# Editing a minibinder against a Toprim domain-containing protein

The target is a Toprim domain-containing protein from Thermoplasmatales.

Target sequence: MREPRILKVLEKYRAKNLRVPIIVEGRNDVNMLRRLDFRGEIITMNSGNSLVAFTEEVAKEFREVIILTDFDRRGRQMRVEFERLFVSLGVHADTYLWEFLYRSGGIRSVEELGYAQEKAKQRLLQQ

Starting binder: MRENKKIKELLDLIDEVEKLDLSKLDEKGVNKFFSALFLIGQKYFKEFEKDPNISEKMIDEADKEFHKKYQNIFKKAEDALEEKEKQ

Here is the predicted structure of the unmutated complex.
């Protein structure tokens, strides 16, 4: 396999993000995604809102979202809860990127995604 | 954290899964297996959260170990799928 799957998946989701927002936990995650050239809408959780209130606000504007919480215990629980809440509001929650990174990324947080991408690029260059 | 019986059960389970030969699974079987393993882990972590004898630190350490082993096992299964595709 010449191109690591993580590079292909990230490119697919950069393209998707131009029309579908990505939901992340905080500002550091936004900054990481921008450094990786995700140029669409990226929505952070507001610490002052419940998950219910937050998902209701997002559902007013969007019919599909990409869920990208961290890959530790808290992030996993939040992904499951977001998925449940968005489904109840008729919003499609795309969790494929999260699932892929959980299984294959070798990272525990979205902030580490730059490291995962750089590692994959180095593998490709050294073939 | 292995001192706690519930945490030991989960980590022993994933250690036993690591010994399994998953090379017979096709892609659909791998996806189902790892989805099920993920859900089993979730059930255990919910039980840890309800147990007053299990600290948040113990839960986070168990989660880190579970996730690392989960990824390692998945990589082995994925490598076996790629090997079969090289016919």
């Amino acid at each position: 396999m010449r191109e690591p799957r993580i590079l292909k998946v990230l490119e697919k989701y950069r393209a998707k993000n131009l029309r579908v927002p990505i939901i992340v936990e905080g500002r550091n995650d936004v900054n990481m995604l921008r450094r990786l050239d995700f140029r669409g809408e990226i929505i952070t959780m507001n610490s002052g809102n419940s998950l219910v209130a937050f998902t209701e606000e997002v559902a007013k504007e969007f019919r599909e979202v990409i869920i990208l919480t961290d890959f530790d215990r808290r992030g996993r629980q939040m992904r499951v809860e977001f998925e449940r809440l968005f489904v109840s509001l008729g919003v499609h929650a795309d969790t494929y990127l999260w699932e892929f990174l959980y299984r294959s990324g070798g990272i525990r947080s979205v902030e580490e995604l730059g490291y995962a991408q750089e590692k994959a690029k180095q593998r490709l260059l050294q073939q | 954290m292995r001192e706690n019986k519930k945490i030991k059960e989960l980590l022993d389970l994933i250690d036993e899964v690591e010994k399994l030969d998953l090379s017979k699974l096709d892609e659909k079987g791998v996806n189902k297996f790892f989805s099920a393993l993920f859900l089993i882990g979730q059930k255990y972590f919910k039980e840890f959260e309800k147990d007053p004898n299990i600290s948040e630190k113990m839960i986070d350490e168990a989660d880190k170990e579970f996730h690392k082993k989960y990824q390692n096992i998945f990589k082995k299964a994925e490598d076996a799928l790629e090997e079969k595709e090289k016919q």

All structures here are computed, so every effect on binding is a prediction, not a measurement.

## p.Lys64Glu/p.His67Asn/p.Gln71Pro

On binder helix 3, Lys64 and His67 contact target Arg108, while His67 and Gln71 hydrogen-bond to the target's Tyr102 backbone. Could these edits give the binder a tighter hold?

No, the predicted hold is far looser, and no reliable pose emerges. Proline probably disrupts the helix, though all three edits may contribute.

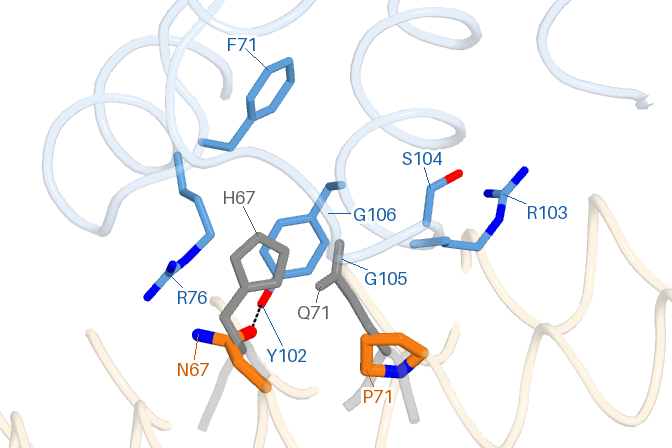
Edits p.His67Asn/p.Gln71Pro near target Tyr102 and Arg103, with old side chains gray, new ones orange and target residues blue. Each close-up shows one of several predicted models, with close polar atoms joined by dashes; the discussion ignores those that don't recur across predictions.

## p.Asp60Gly/p.Phe66Leu/p.Gln71Leu

Binder Asp60 forms a salt bridge with target Arg73, Phe66 grazes target Tyr102, and Gln71 bonds to that tyrosine's backbone. How would you characterise the impact on the bound state?

It is predicted to be greatly destabilised, leaving the binder's position uncertain. Glycine cannot pair with arginine, and leucine's side chain cannot hydrogen-bond, which may explain it.

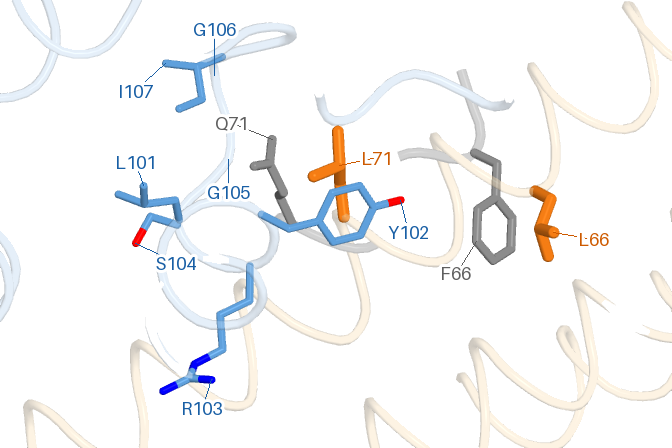
Edits p.Phe66Leu/p.Gln71Leu near target Tyr102 and Arg103.

## p.Glu49Gln/p.Asp60Phe/p.Asp63Asn

Binder Glu49 and Asp60 pair with target Arg73, and Asp63 with target Arg76 and Arg108. If your budget covers only variants that improve binding, does this one qualify?

It doesn't; predicted binding drops sharply, with no convincing complex. Neutralising these acids likely leaves the target's arginines without partners.

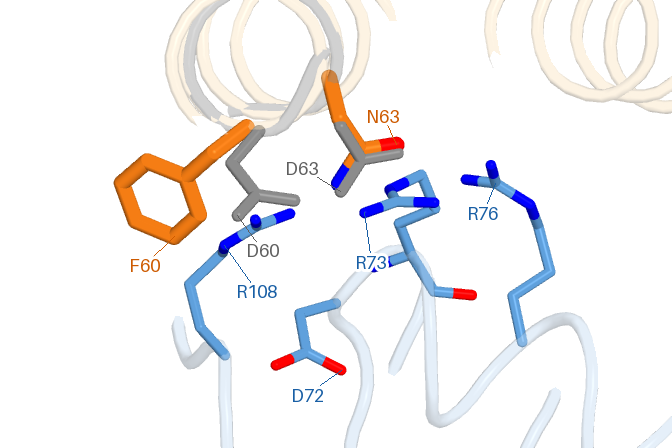
Edits p.Asp60Phe/p.Asp63Asn, laid onto the earlier pose, near target Arg73, Arg76 and Arg108.

## p.Ser35Ala/p.Lys64Leu/p.Gln71Lys

Binder Ser35, on helix 2, hydrogen-bonds to target Arg103, Lys64 leans on target Arg108, and Gln71 bonds to target Tyr102. Which binds more tightly, this variant or the current lead?

The current lead, by a wide predicted margin. The pose shifts: binder Ala35 only brushes the target, Leu64 finds no lasting partner, Lys71 merely packs on target Tyr102, and binder Glu78 loses target Arg5. The missing polar bonds are plausible causes.

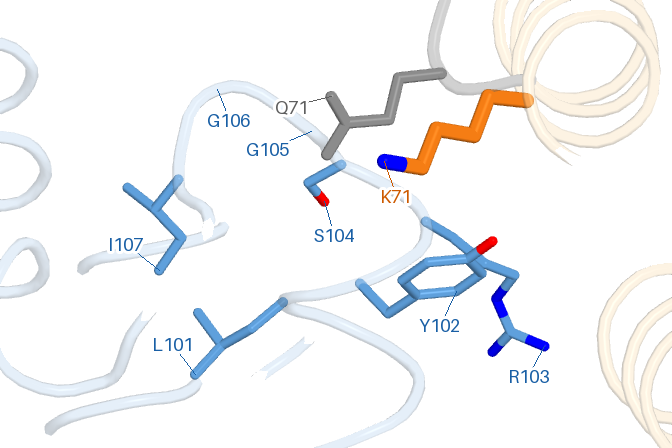
Edit p.Gln71Lys near target Tyr102 and Arg103.

## p.Tyr70Phe/p.Phe74Leu

On helix 3, binder Tyr70 and Phe74 both lie against target Arg103, and Tyr70 also against target Tyr102. Is binding lost with these edits?

Yes, predicted binding declines. The binder docks differently, with Phe70 on target Phe71, Trp98 and Glu99, and Leu74 on target Arg76, Arg79, Val80 and Trp98. A flat ring at 74 may suit the arginine better than leucine does.

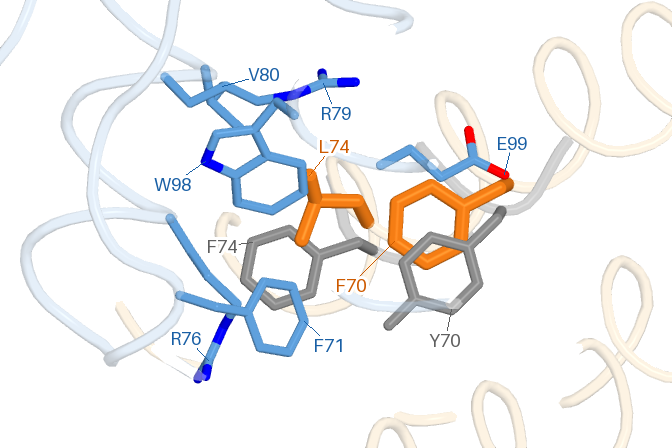
Edits p.Tyr70Phe/p.Phe74Leu near target Arg76 and Trp98, with the old binder laid onto the new pose.

## p.Asp63Trp/p.Lys64Trp

Binder Asp63 contacts target Arg73, Arg76 and Arg108, and neighbouring Lys64 also touches Arg108. Could two tryptophans tighten the hold?

No, the modelled hold is much looser, and no placement is dependable. Tryptophan can stack on arginine, but here its bulk probably crowds a site suited to a small acid.

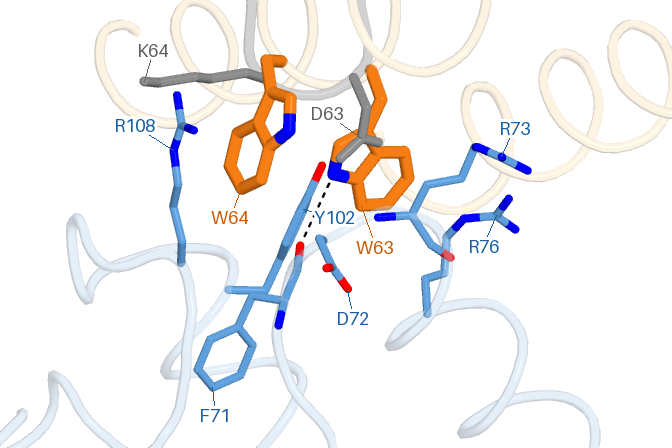
Edits p.Asp63Trp/p.Lys64Trp near target Arg73, Arg76 and Arg108.

## p.Phe38Met/p.Glu56Met/p.Phe66Met

Binder Phe38 nestles against target Arg76, Trp98 and Tyr102, Glu56 pairs with target Arg73, and Phe66 skims target Tyr102. What happens to the bound state?

It is strongly destabilised in the prediction, which settles on no pose. Flexible, neutral methionine presumably replaces neither a rigid ring nor a charge.

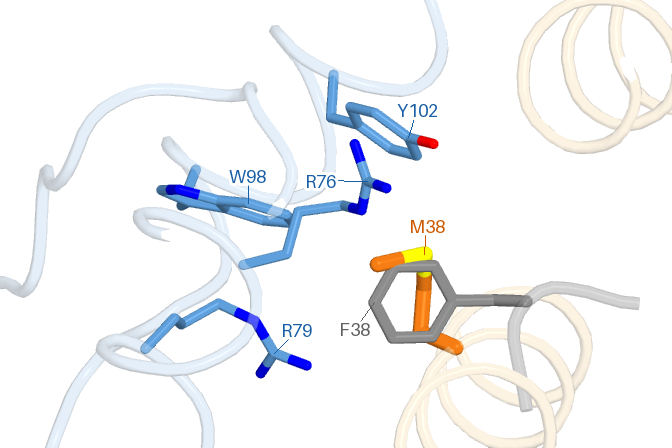
Edit p.Phe38Met near target Arg76, Trp98 and Tyr102.

## p.Glu49Asp/p.Glu56Met/p.Asp63Tyr

Binder Glu49, Glu56 and Asp63 all contact target Arg73; Glu49 also bonds to target Gln77, and Asp63 to target Arg76 and Arg108. Does this variant earn a place in a budget reserved for improvements?

No; expected binding falls steeply, without a credible complex. Two charges vanish and the third has less reach, likely weakening the grip on the arginines.

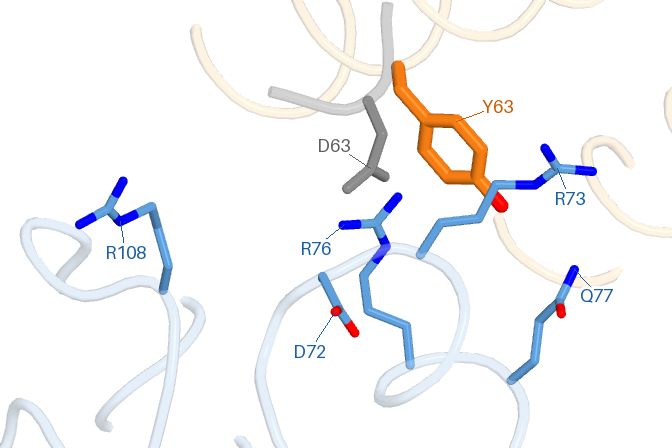
Edit p.Asp63Tyr near target Arg73, Arg76 and Arg108.

## p.Phe45Asp/p.Phe66Ile/p.Gln71Asn

Binder Phe45 lightly touches target Arg73 and Arg76, Phe66 grazes target Tyr102, and Gln71 bonds to its backbone. Compare this variant with the current lead: which binds more tightly?

The current lead is predicted to. In a different pose, binder Asp45 brushes target Ser104, Ile66 packs on target Arg103, and Asn71 bonds to target Arg79. Asparagine may be too short for the original backbone bond, but the rearrangement obscures the cause.

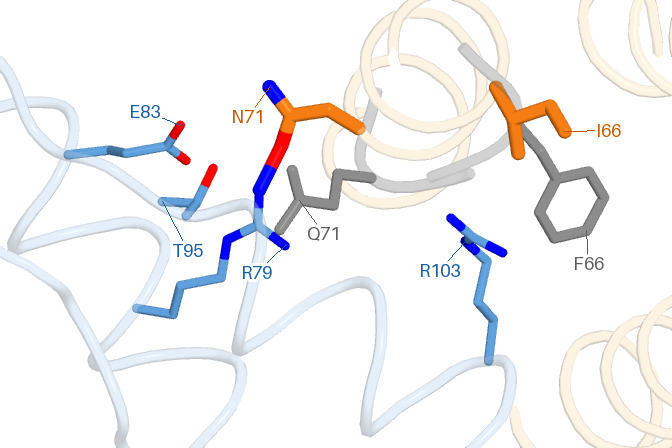
Edits p.Phe66Ile/p.Gln71Asn near target Arg79 and Arg103, with the old binder laid onto the new pose.

## p.His67Leu/p.Phe74Leu

Binder His67 hydrogen-bonds to target Tyr102 and Arg108, and Phe74 rests on target Arg103. Do these edits cost binding?

Yes, predicted binding declines heavily, and the docking is unreliable. Leucine offers neither a polar group at 67 nor a ring at 74, and either loss could matter.

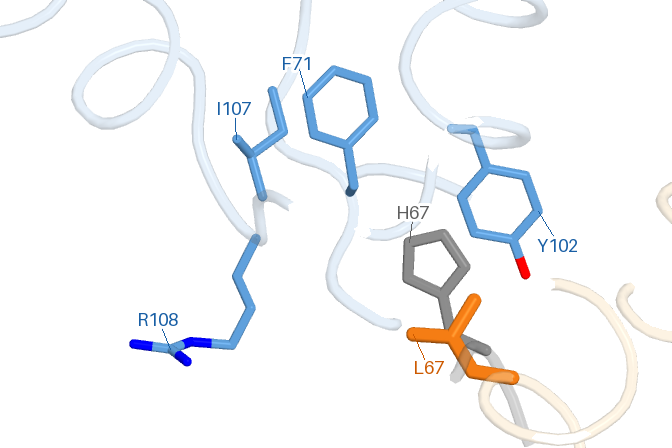
Edit p.His67Leu near target Tyr102 and Arg108.

## p.Tyr70Phe/p.Phe74Tyr

Binder Tyr70 packs against target Tyr102 and Arg103, and Phe74 against that same arginine. Could exchanging their ring types tighten the hold?

Yes, a tighter hold is predicted, and this variant becomes the current lead. Both rings keep their partners, so the contacts don't explain the gain. Phe70 also appears in the weaker Leu74 variant, which suggests that tyrosine suits position 74 better than leucine.

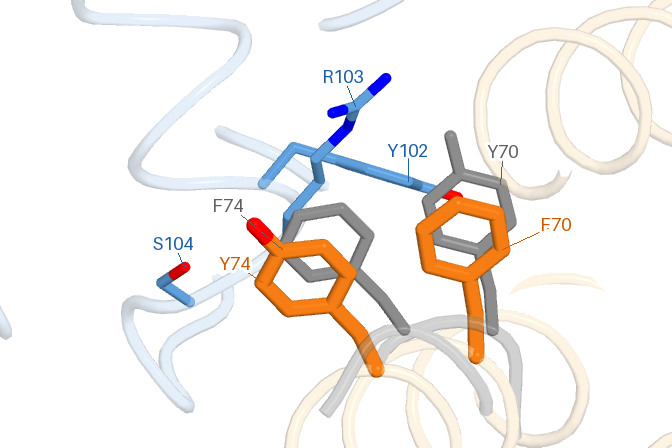
Edits p.Tyr70Phe/p.Phe74Tyr near target Tyr102, Arg103 and Ser104.

## p.Phe45Leu/p.His67Thr/p.Glu82Asp

In the current lead, binder Phe45 packs on target Arg76, His67 contacts target Phe71, Tyr102 and Arg108, and Glu82 pairs with target Arg123. How is the bound state affected?

It is predicted to be stabilised, and these edits are also carried forward. Binder Leu45 packs on target Arg73, Thr67 hydrogen-bonds to target Tyr102, and Asp82 pairs with target Arg2 and Arg5. Binder Phe34, Ser35 and Phe38 gain contacts with target Arg103, Glu99 and Val80 respectively, while binder Asp63 and Lys64 release target Arg108. Closer seating of helix 2 and the new salt bridges may outweigh the losses, but no single edit can take the credit.

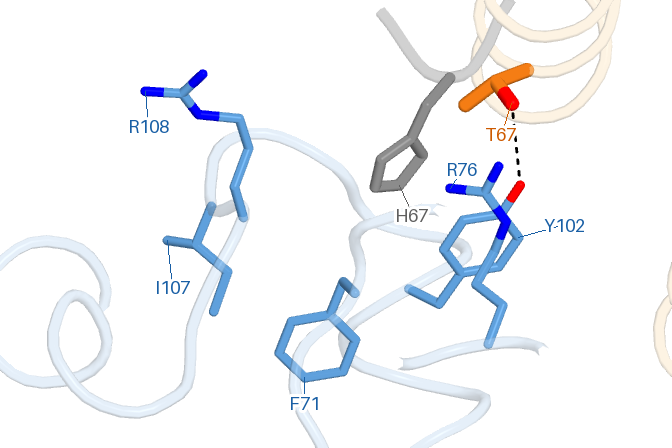
Edit p.His67Thr near target Phe71, Tyr102 and Arg108.

## p.Phe34Ile/p.Ile59Leu/p.Glu78Asp

Binder Phe34 packs on target Arg103, Ile59 packs on target Arg73, and Glu78 pairs with target Arg5. With funds only for better binders, would you include this variant?

No; computed binding goes down substantially. All three positions keep their partners, and binder Gln42 packs on target Arg76, but binder Leu45 loses target Arg73 and Glu85 loses target Arg5. These modest changes hardly explain so large a drop.

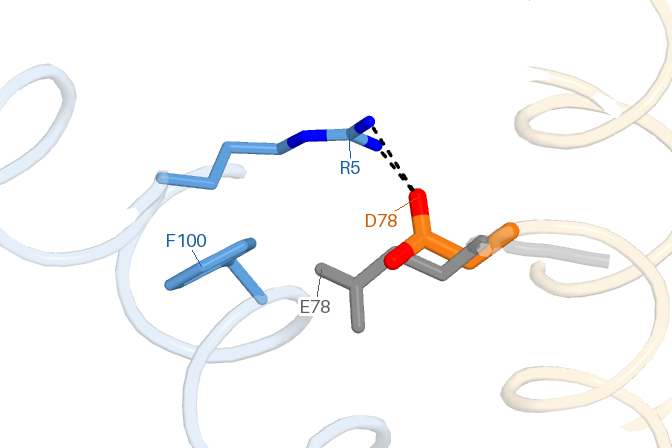
Edit p.Glu78Asp near target Arg5 and Phe100.

## p.Ile59Glu/p.Asp60Leu/p.Gln71Glu

Binder Ile59 and Asp60 flank target Arg73, while Gln71 bonds to the target's Tyr102 backbone and touches target Gly105. Which is the tighter binder, this variant or the current lead?

The current lead, by far, in the prediction; the variant finds no trustworthy pose. The greasy and acidic side chains may not be interchangeable, and glutamate lacks glutamine's hydrogen-bond donor.

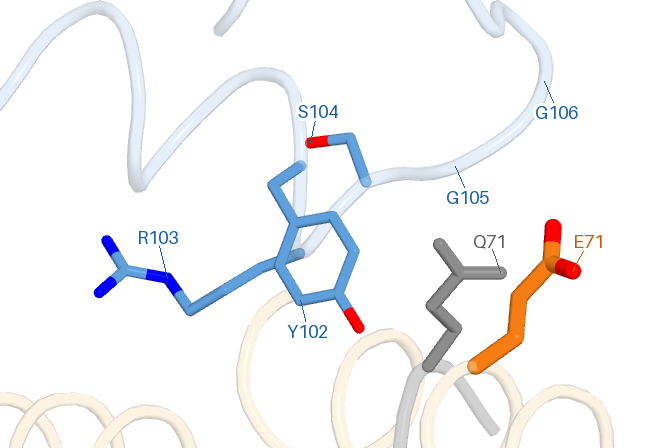
Edit p.Gln71Glu, laid onto the earlier pose, near target Tyr102 and Gly105.

## p.Asn31Arg/p.Phe38Trp/p.Gln71Leu

Binder Asn31 touches target Tyr96 and bonds to target Arg103, Phe38 sits among target Arg76, Arg79, Val80, Trp98 and Tyr102, and Gln71 bonds to target Tyr102. Is binding lost here?

Yes, modelled binding falls severely, with no well-defined complex. Binder Arg31 may repel target Arg103, tryptophan may overfill the site, and leucine forfeits a hydrogen bond.

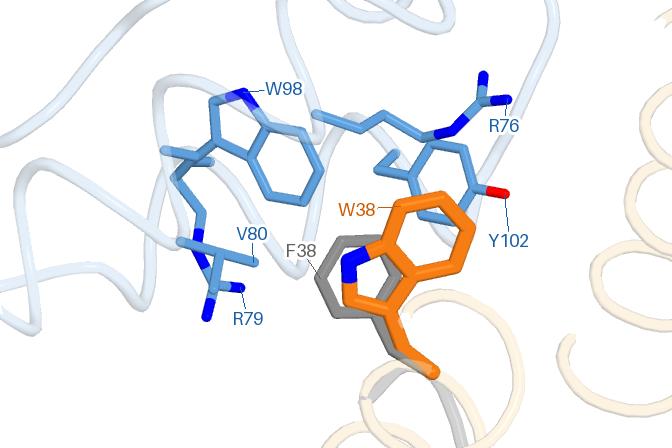
Edit p.Phe38Trp, laid onto the earlier pose, near target Val80, Trp98 and Tyr102.

## p.Ile59Phe/p.Glu85Gln

Binder Ile59 rests on target Arg73, and Glu85, late in helix 3, pairs with target Arg2 and Arg5. Could these edits strengthen the hold?

No, a much looser hold is expected. Binder Gln85 keeps just a hydrogen bond to target Arg2, and Phe59 packs on target Arg73 while binder Leu45 loses it. The missing charge, the added bulk or both could be responsible.

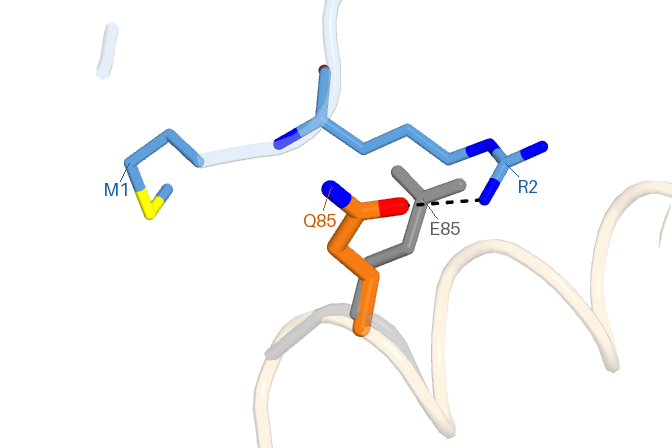
Edit p.Glu85Gln near target Met1 and Arg2, with the old binder laid onto the new pose.

## p.Glu49His/p.Glu56Asp/p.Asp63Gln

Binder Glu49 and Glu56 form salt bridges with target Arg73, and Asp63 with target Arg76. How would you describe the effect on the bound state?

It is predicted to be greatly destabilised, and the pose is unresolved. Removing two acids and shortening another probably undoes the charge pairing.

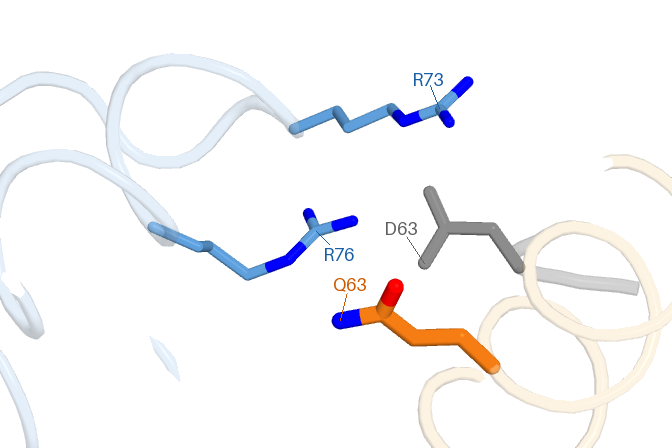
Edit p.Asp63Gln near target Arg73 and Arg76.

## What the predictions favor

The best design combines p.Tyr70Phe/p.Phe74Tyr with p.Phe45Leu/p.His67Thr/p.Glu82Asp. Its modelled interface is confident, and it is predicted to bind far better than the starting binder.

Final binder: MRENKKIKELLDLIDEVEKLDLSKLDEKGVNKFFSALFLIGQKYLKEFEKDPNISEKMIDEADKEFTKKFQNIYKKAEDALDEKEKQ

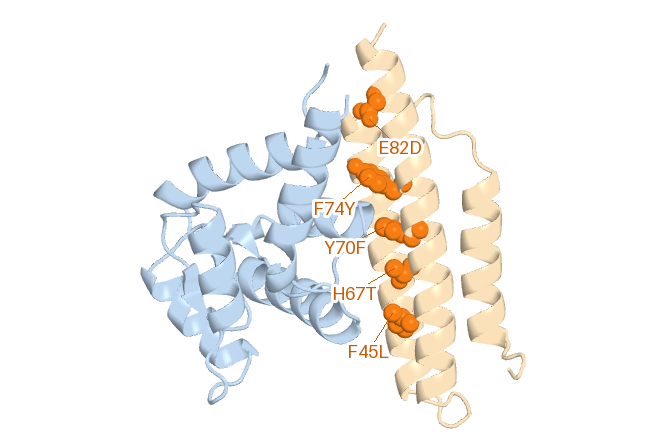
The final complex, with the target pale blue, the binder pale orange and side chains that differ from the start as orange spheres.

Because every trial combines edits, preferences at single positions are inferences. The predictions favor acids facing this arginine-rich surface: binder Glu49, Glu56 and Asp60 for target Arg73, Asp63 for target Arg76, and Glu78, Asp82 and Glu85 around target Arg2 and Arg5.

They also favor well-fitted packing: binder Phe38 against target Val80, Trp98 and Tyr102, the rings of Phe34, Phe70 and Tyr74 around target Arg103, and Leu45 and Ile59 against target Arg73. Neutral polar side chains supply hydrogen bonds, from binder Thr67 and Gln71 to target Tyr102, Asn31 to target Arg103, and Ser35 to target Glu99.

The changes to avoid, on these predictions, are neutralising the acids, crowding binder positions 38, 59 or 63, putting leucine at 67 or 74, and replacing Gln71.